# Side-chain replacements in a nanobody against a SnoaL-like protein

The target was a SnoaL-like domain-containing protein from leotiomyceta.

Target sequence: MDTESVMKQLQAMEAKIEKLTAEADVRKLQHIYGYYLDKCLYKEVVDLFSDSPDAYVQFLNGRFRGKDSIRRLFIDRWSNYFVGGRNGPIHGWLLDHFIGQDVVDFQPGTNTAKYRGRTLMSAGTHKTLNPEYPGGQRQWWEGGVYENEYIKEDGVWKIFRLRYHPFWHGSVEKGWQDADKFVPLFKETYPANPQGPDELWDGGDLWPDTRVVPFHYVHPVTGRQVADEDLQAPKWREPASSAPPARVIDDWTA

Starting nanobody, numbered sequentially: EVQLVESGGGVVQPGGSLRLSCAASGFIIRLNVMYWYRQAAGIERELIARIDFEGSTNYVDSVKGRFTISRDNSENTMYLQMNSLRAEDTGLYYCAKVDNSTWDFDKVIWGQGTLVTVSS

Predicted structure:
Amino acid sequence: MDTESVMKQLQAMEAKIEKLTAEADVRKLQHIYGYYLDKCLYKEVVDLFSDSPDAYVQFLNGRFRGKDSIRRLFIDRWSNYFVGGRNGPIHGWLLDHFIGQDVVDFQPGTNTAKYRGRTLMSAGTHKTLNPEYPGGQRQWWEGGVYENEYIKEDGVWKIFRLRYHPFWHGSVEKGWQDADKFVPLFKETYPANPQGPDELWDGGDLWPDTRVVPFHYVHPVTGRQVADEDLQAPKWREPASSAPPARVIDDWTA
Amino acid sequence: EVQLVESGGGVVQPGGSLRLSCAASGFIIRLNVMYWYRQAAGIERELIARIDFEGSTNYVDSVKGRFTISRDNSENTMYLQMNSLRAEDTGLYYCAKVDNSTWDFDKVIWGQGTLVTVSS
């Protein structure tokens, strides 16, 4: 074996190690996000994000662009709503996300990674929680899908675009069978809505409308993308040919 | 049961000062992000100042250096100190908070407003 062949093999091994390491680090980052989120450590959550003005969080039909707007969602809104402005947990408040089934993709020689994951979330209040606690349901649960992007800056992986798509949301007592579209969509942007997003986009229907969040990856066996028409969920026994384009199409133009 | 009551508005000459108060009831002001808005005749409300749980403040550029938002947690009251007032500061001033009792992220609780008139 000559020196040129050995160097080629070493370069291929280095690329493979870079890929495996990046994908492990990104998976770890997203799971760490979940553990901070569950304990309402919102300062720690925000610090996981890139300072790039192009970073954003997508929640419902809104996007929160840049670090100040990301703080507006997690701290001004969610800290205030769930824990009364505290950083950290309060007595009797439950938030509990299982985050996993991750599909992570990184191309060696680049600085970004893409991620698809699931969450199953249980939330609610213990009966001993202060009766003046604002606004919570006693027990609810939710399933959702992430289609995220991450960026490596100065050797550190950070969340670049967190796109959370709640799929279903319902009280424990009624479950998903009796659940209506439960979470209202944003109507106004910041600053008319002081805790609103910077832009609205065509929001996903929650259960029961069952749309498919587009995949960042192609089919692993055939190499083909899922057809846009198959991402929509028509009523039973209706043709799918009139389905609108998937919402992720707008991200491709950004 | 949640109420916001503004006071302290009035007529003042350009260059003058006013201090607005927002008395809060039915909730604890320190545990909320609080806002001041203003509305001149015929235009939409404008967000002008914000104070968060830790006392960190933000202002729209047109009032930076002239207006100061603050709160007194023991009196459950927020303030807006307005200095170097200009004619364009004339309008109704509202305090506001987001309604935490609902999943509707657009729902905002407003006071009734206090009128500030800057005229010679």

All structures and effects on binding were computed predictions, presumably reasonable guesses, rather than measurements.

## 1. Binder positions 53 and 103

Changing Phe53 to Thr and Trp103 to Tyr left predicted affinity about level, so the starting design remained the baseline. In CDR2, Phe53 had rested against target Ile75, Asp76, Asn80 and Gly85. The smaller Thr kept only Gly85, adding a hydrogen bond to its backbone.

In CDR3, Trp103 had contacted target Tyr81, Trp140 and His169. Tyr kept Tyr81, reached Phe59, Phe82 and Val183, and hydrogen-bonded to Trp78. Both replacements may have been neutral, or their effects may have cancelled.

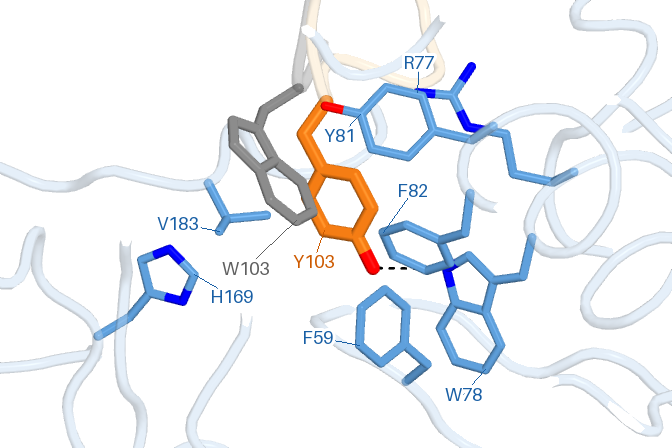
Trp103 to Tyr, with the old side chain gray, the new one orange and target residues, including Trp78, Tyr81 and Phe82, blue. In every panel, a dashed line is a polar contact in that particular model; the discussion ignores those that don't recur across predictions.

## 2. Binder positions 53 and 105

The design combining Phe53 to Trp with Phe105 to Ile was predicted to bind far more weakly. Phe105, in CDR3, had lain against target Phe59, Arg77 and Phe186. Ile removed that ring, while Trp enlarged the one beside target Ile75. No reliable binding arrangement emerged, and neither change could be blamed individually.

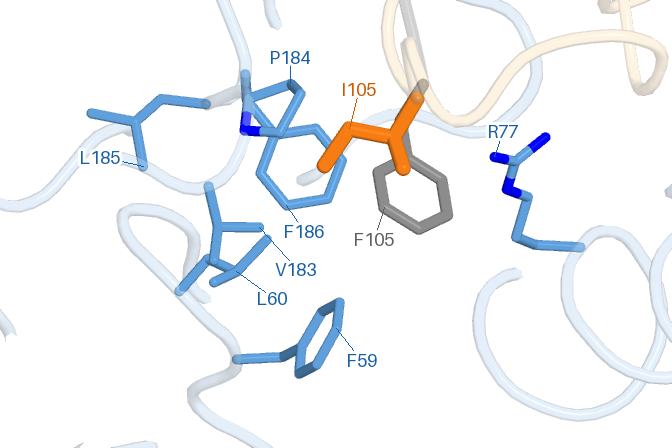
Phe105 to Ile near target Phe59, Arg77 and Phe186.

## 3. Binder position 98

Predicted affinity fell steeply with Val98 to His. This CDR3 valine had sat against target Pro194 and Gln195. The variant could not be placed with confidence, but a larger, more polar ring plausibly fitted poorly where a compact hydrophobic group had been.

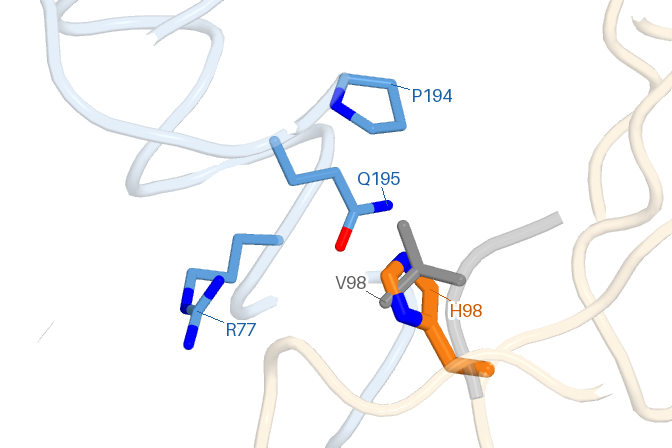
Val98 to His beside target Arg77, Pro194 and Gln195.

## 4. Binder positions 105 and 108

Together, Phe105 to Pro and Val108 to Ile were predicted to boost binding, and both entered the baseline. Pro105 gave up the ring's packing against target Phe59 and Arg77 and lay along Pro184, Leu185 and Phe186. Its backbone kept a hydrogen bond to target Asn193 and added one to Arg77. Further along CDR3, Ile108 touched target Pro194, as Val had.

Elsewhere, binder Tyr37 and Thr102 gained hydrogen bonds to target Ala192 and Tyr81, respectively, while binder Asn100 traded its bond to Asn80 for contact with Tyr81. Proline restricts backbone motion and may have steadied the loop, although neither replacement was tested alone.

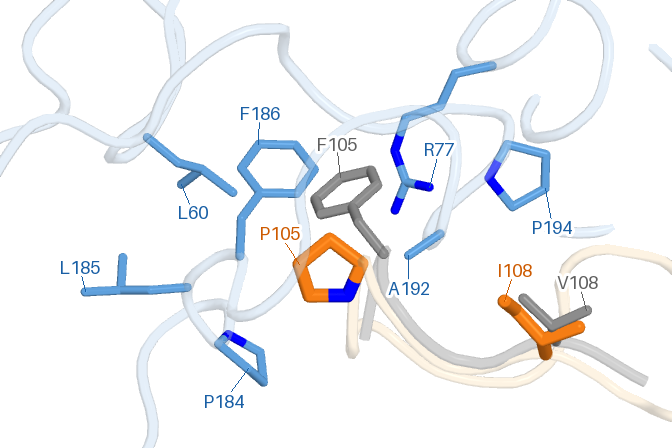
Phe105 to Pro and Val108 to Ile, with target Arg77, Pro184, Phe186 and Pro194.

## 5. Binder position 98

With Val98 to Asp, the nanobody was expected to be a much weaker binder. In the baseline, Val98 contacted target Gln195, whereas the placement of Asp was uncertain. Stripping water from a carboxylate is costly, and the Asp and His results together suggested a preference for a small nonpolar side chain.

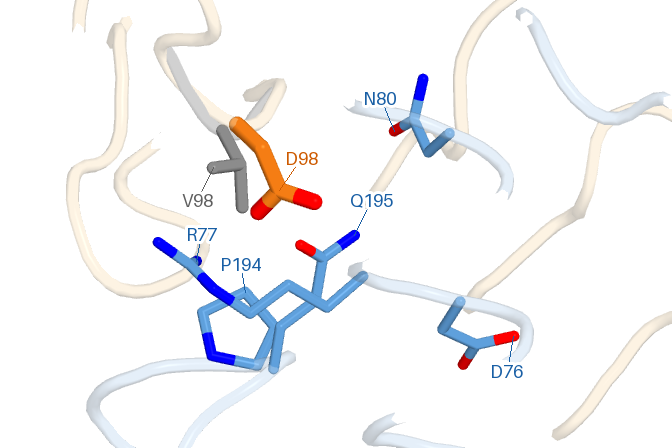
Val98 to Asp, overlaid on the baseline's pose, near target Asp76, Pro194 and Gln195.

## 6. Binder positions 31 and 33

Two CDR1 replacements, Leu31 to His and Val33 to Arg, were predicted to diminish binding greatly. The backbone of Leu31 had hydrogen-bonded to target Asn80, and Val33 had touched target Asp76. Arg might seem a natural partner for that acid, yet no dependable complex was obtained. Crowding was one possible cause, though the two effects were not separated.

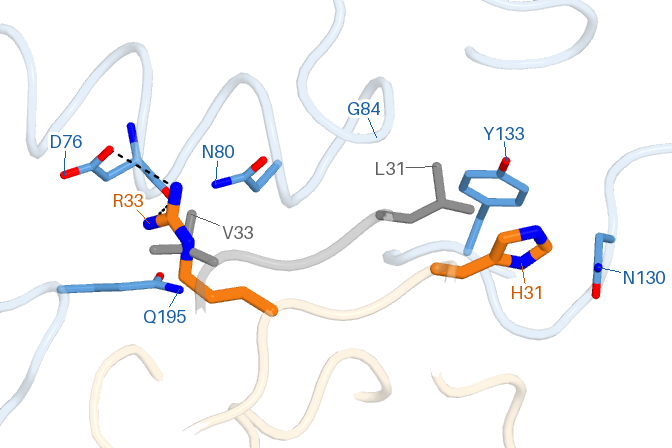
Leu31 to His and Val33 to Arg, with target Asp76, Asn80 and Gly84.

## 7. Binder position 54

Changing Glu54 to Gln made predicted affinity fall sharply. The CDR2 glutamate had formed a salt bridge with target Lys43. Gln held no lasting contact, and a new one between binder Trp103 and target Pro184 did not compensate. Because Gln is nearly the same size as Glu, the comparison pointed to the negative charge as the useful feature.

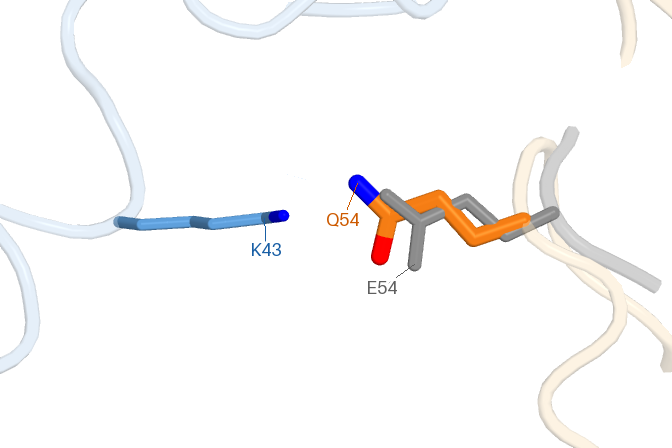
Glu54 to Gln beside target Lys43.

## 8. Binder positions 35 and 100

Tyr35 to His, paired with Asn100 to Trp, gave a design predicted to bind much more weakly. In CDR1, Tyr35 had leaned on target Pro194 and hydrogen-bonded to Gln195, while Asn100 in CDR3 had touched target Tyr81 and Pro134. His may have been too short or Trp too bulky, but the modelled complex was too uncertain to tell.

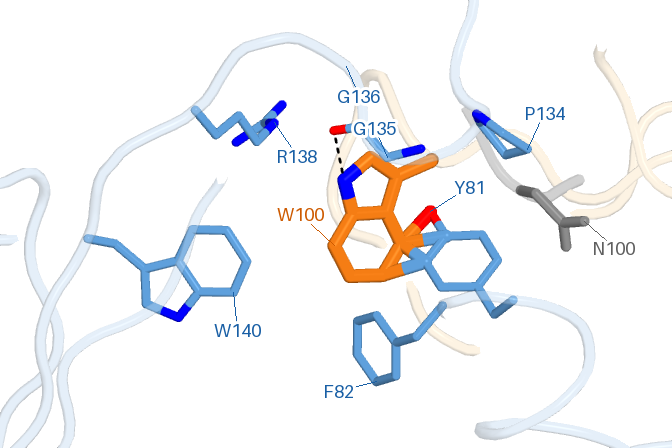
Asn100 to Trp near target Tyr81, Pro134 and Trp140.

## 9. Binder positions 33 and 106

A far weaker binder was expected from Val33 to Asn plus Asp106 to Arg. In CDR3, Asp106 had hydrogen-bonded to target Asn193 and the backbone of Lys187 and Glu188. Arg brought a long, positive side chain to that site, while Asn made the position next to target Asp76 polar. Either could have been disruptive, and the new contacts could not be established.

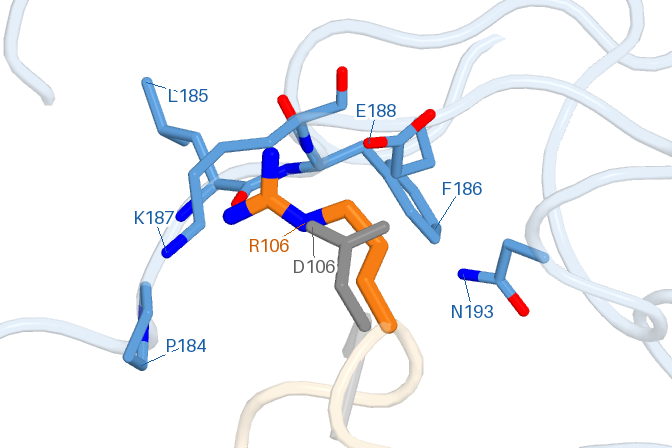
Asp106 to Arg, overlaid on the baseline's pose, near target Lys187, Glu188 and Asn193.

## 10. Binder position 50

Arg50 to Leu was predicted to diminish binding severely. This CDR2 arginine had made a salt bridge with target Asp76, which the shorter, uncharged Leu could not reproduce. The variant found no convincing position on the target, and the missing charge pair was the likely reason.

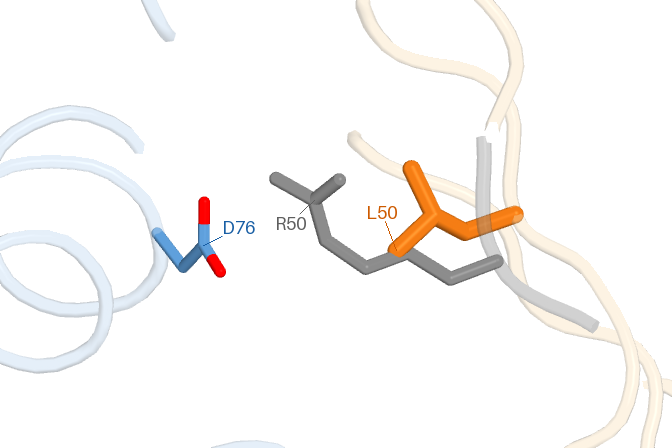
Arg50 to Leu beside target Asp76.

## 11. Binder position 31

Predicted affinity rose with Leu31 to Arg, and this design became the baseline. Whereas the Leu backbone had hydrogen-bonded to target Asn80, Arg lay against target Gly84. That small exchange of contacts did not by itself explain the gain.

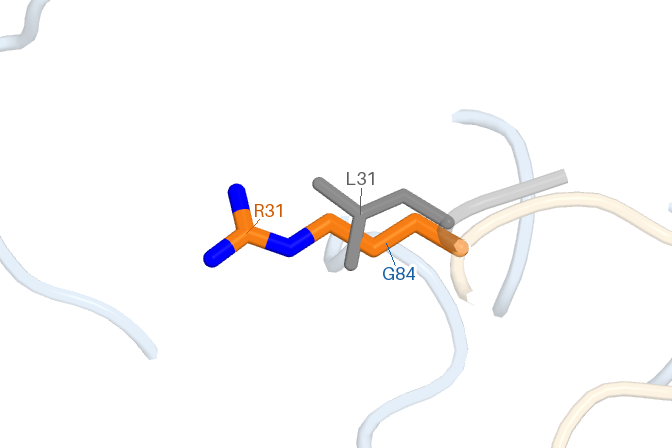
Leu31 to Arg beside target Gly84.

## 12. Binder positions 100 and 106

With Asn100 to Thr and Asp106 to Asn, the nanobody was predicted to bind more tightly, and both replacements were carried forward. Thr100 kept the contact with target Tyr81 and added Asn80. Asn106 stayed against target Phe186 and Lys187, but its hydrogen bonds went to the backbone of Leu185 and Lys187, and those to Glu188 and Asn193 were lost. Unlike a carboxylate, an amide can donate a hydrogen bond to a backbone carbonyl, which may have suited this loop.

In CDR1, Arg31 gained a salt bridge to target Glu132 and a hydrogen bond to Tyr133, and binder Ile28 also reached Glu132. Binder Pro105 lost contact with target Leu185. The net gain could not be assigned to either replacement.

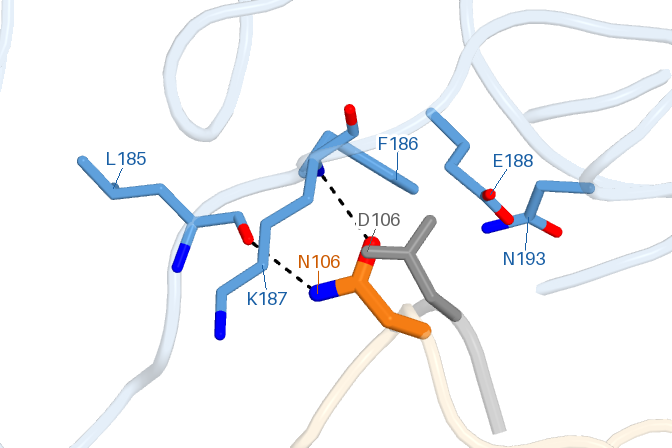
Asp106 to Asn along target Leu185, Phe186 and Lys187.

## 13. Binder positions 31 and 35

Combining Arg31 to Phe with Tyr35 to Val caused a large fall in predicted affinity. Phe31 still touched target Tyr133 but lacked the hydrogen bond to it, the Glu132 salt bridge and the Gly84 contact. Val35 made no persistent contact. The salt bridge from binder Glu54 to target Lys43 also disappeared, suggesting that the disturbance spread beyond the replaced residues.

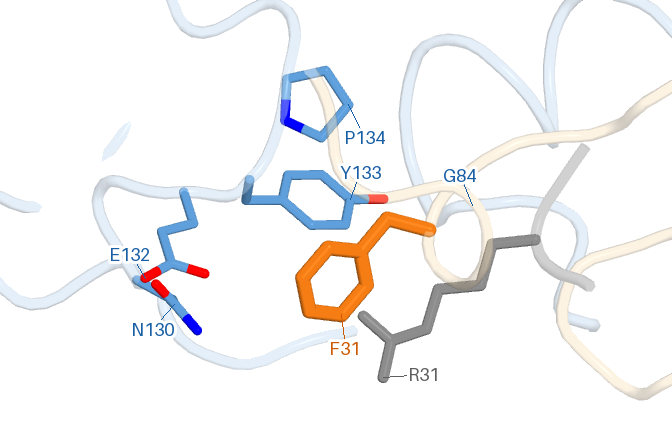
Arg31 to Phe near target Gly84, Glu132 and Tyr133.

## 14. Binder positions 53 and 104

The design carrying Phe53 to Ile and Asp104 to Arg was expected to be a much weaker binder. Phe53 had covered target Ile75, Ser79, Asn80, Gly84 and Gly85, and Asp104 in CDR3 had touched target Pro184. Without a trustworthy structure or single replacements, the loss of the ring could not be distinguished from the charge reversal.

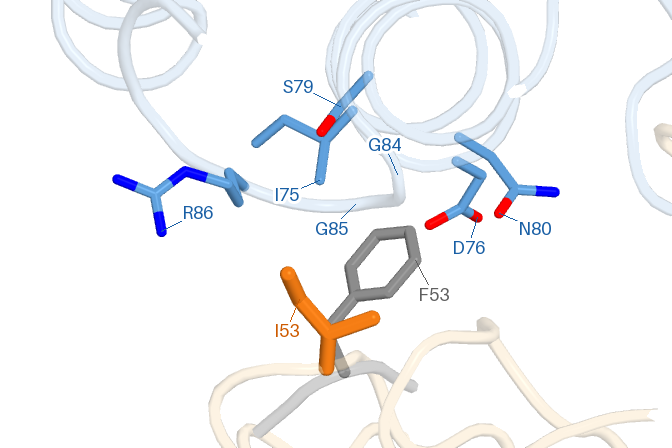
Phe53 to Ile near target Ile75, Asn80 and Gly85.

## 15. Binder position 35

On its own, Tyr35 to Ile was predicted to diminish binding greatly. Ile retained contact with target Pro194 but could not hydrogen-bond to Gln195. Binder Arg31 also lost its hold on target Tyr133, and binder Asn32 its bond to target Asn80. Hydrophobic contact alone seemed insufficient, and a need for tyrosine's reach and hydroxyl would also fit the His and Val designs.

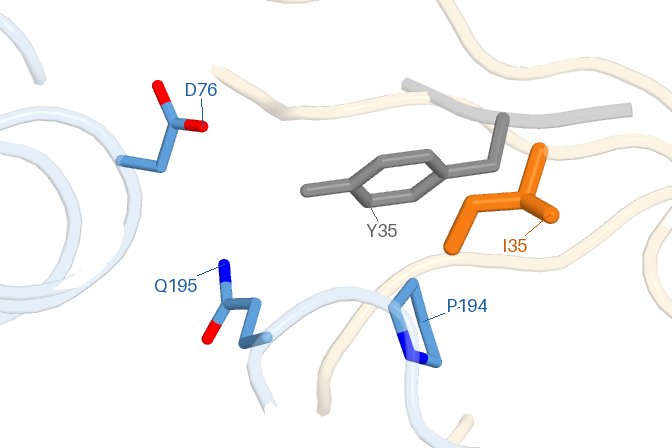
Tyr35 to Ile beside target Asp76, Pro194 and Gln195.

## 16. Binder position 53

After the change of Phe53 to Lys, the nanobody was predicted to bind far more weakly. Of the patch under the ring, Lys touched only target Gly85, hydrogen-bonding to its backbone. Binder Ile28 and Arg31 also lost their contacts with target Glu132.

Thr had made the same Gly85 contacts without a net penalty, though in an earlier baseline and alongside Trp103 to Tyr. Ring loss therefore may not have been the whole cause, and lysine's length or charge may have contributed.

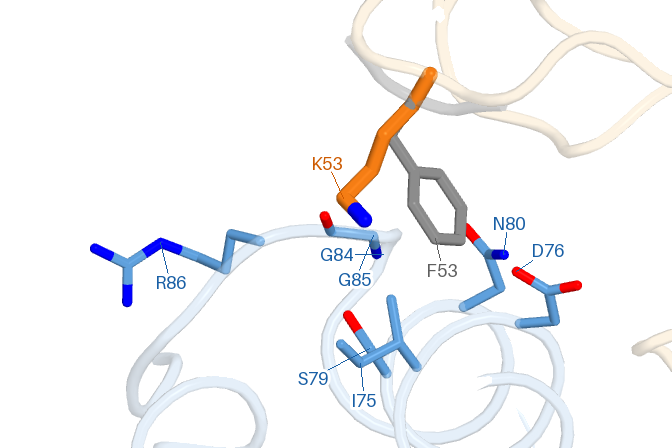
Phe53 to Lys near target Ile75, Gly85 and Arg86.

## What the predictions favored

Design 12 was the best overall and was predicted to bind far more tightly than the start. It carried Leu31 to Arg, Asn100 to Thr, Phe105 to Pro, Asp106 to Asn and Val108 to Ile.

Final sequence: EVQLVESGGGVVQPGGSLRLSCAASGFIIRRNVMYWYRQAAGIERELIARIDFEGSTNYVDSVKGRFTISRDNSENTMYLQMNSLRAEDTGLYYCAKVDTSTWDPNKIIWGQGTLVTVSS

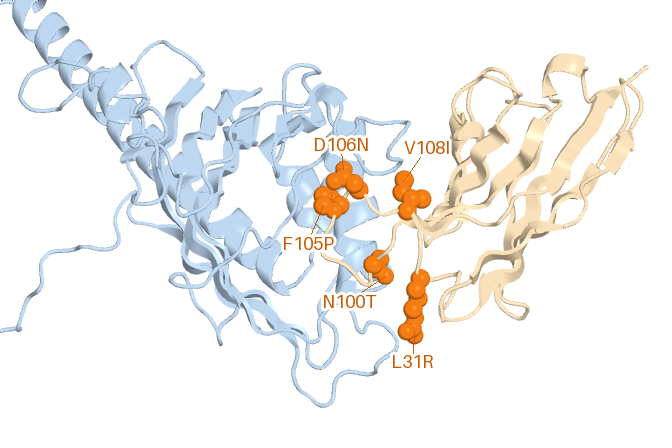
The final complex, with the target pale blue, the binder pale orange and side chains differing from the start as orange spheres.

In CDR1 and CDR2, the predictions favored complementary charges: binder Arg50 opposite target Asp76, Glu54 opposite Lys43, and Arg31 within reach of Glu132. They also favored binder Tyr35, combining a ring against target Pro194 with a hydrogen bond to Gln195, and binder Phe53 across the patch around target Asn80 and Gly85, although Thr was tolerated there in one pairing.

In CDR3, they favored compact, nonpolar Val98 beside target Gln195. Pro105 with Ile108, and Thr100 with Asn106, were supported as pairs. These supplied nonpolar packing and backbone hydrogen bonds along the target loop from Pro184 to Pro194, plus contact with target Asn80 and Tyr81.

The clearest things to avoid in the binder were removing the charge at 50 or 54, His or Asp at 98, Ile at 35 and Lys at 53. Replacing Val33, or introducing Trp at 100 or Arg at 104 or 106, was also disfavored, but that evidence came only from paired replacements.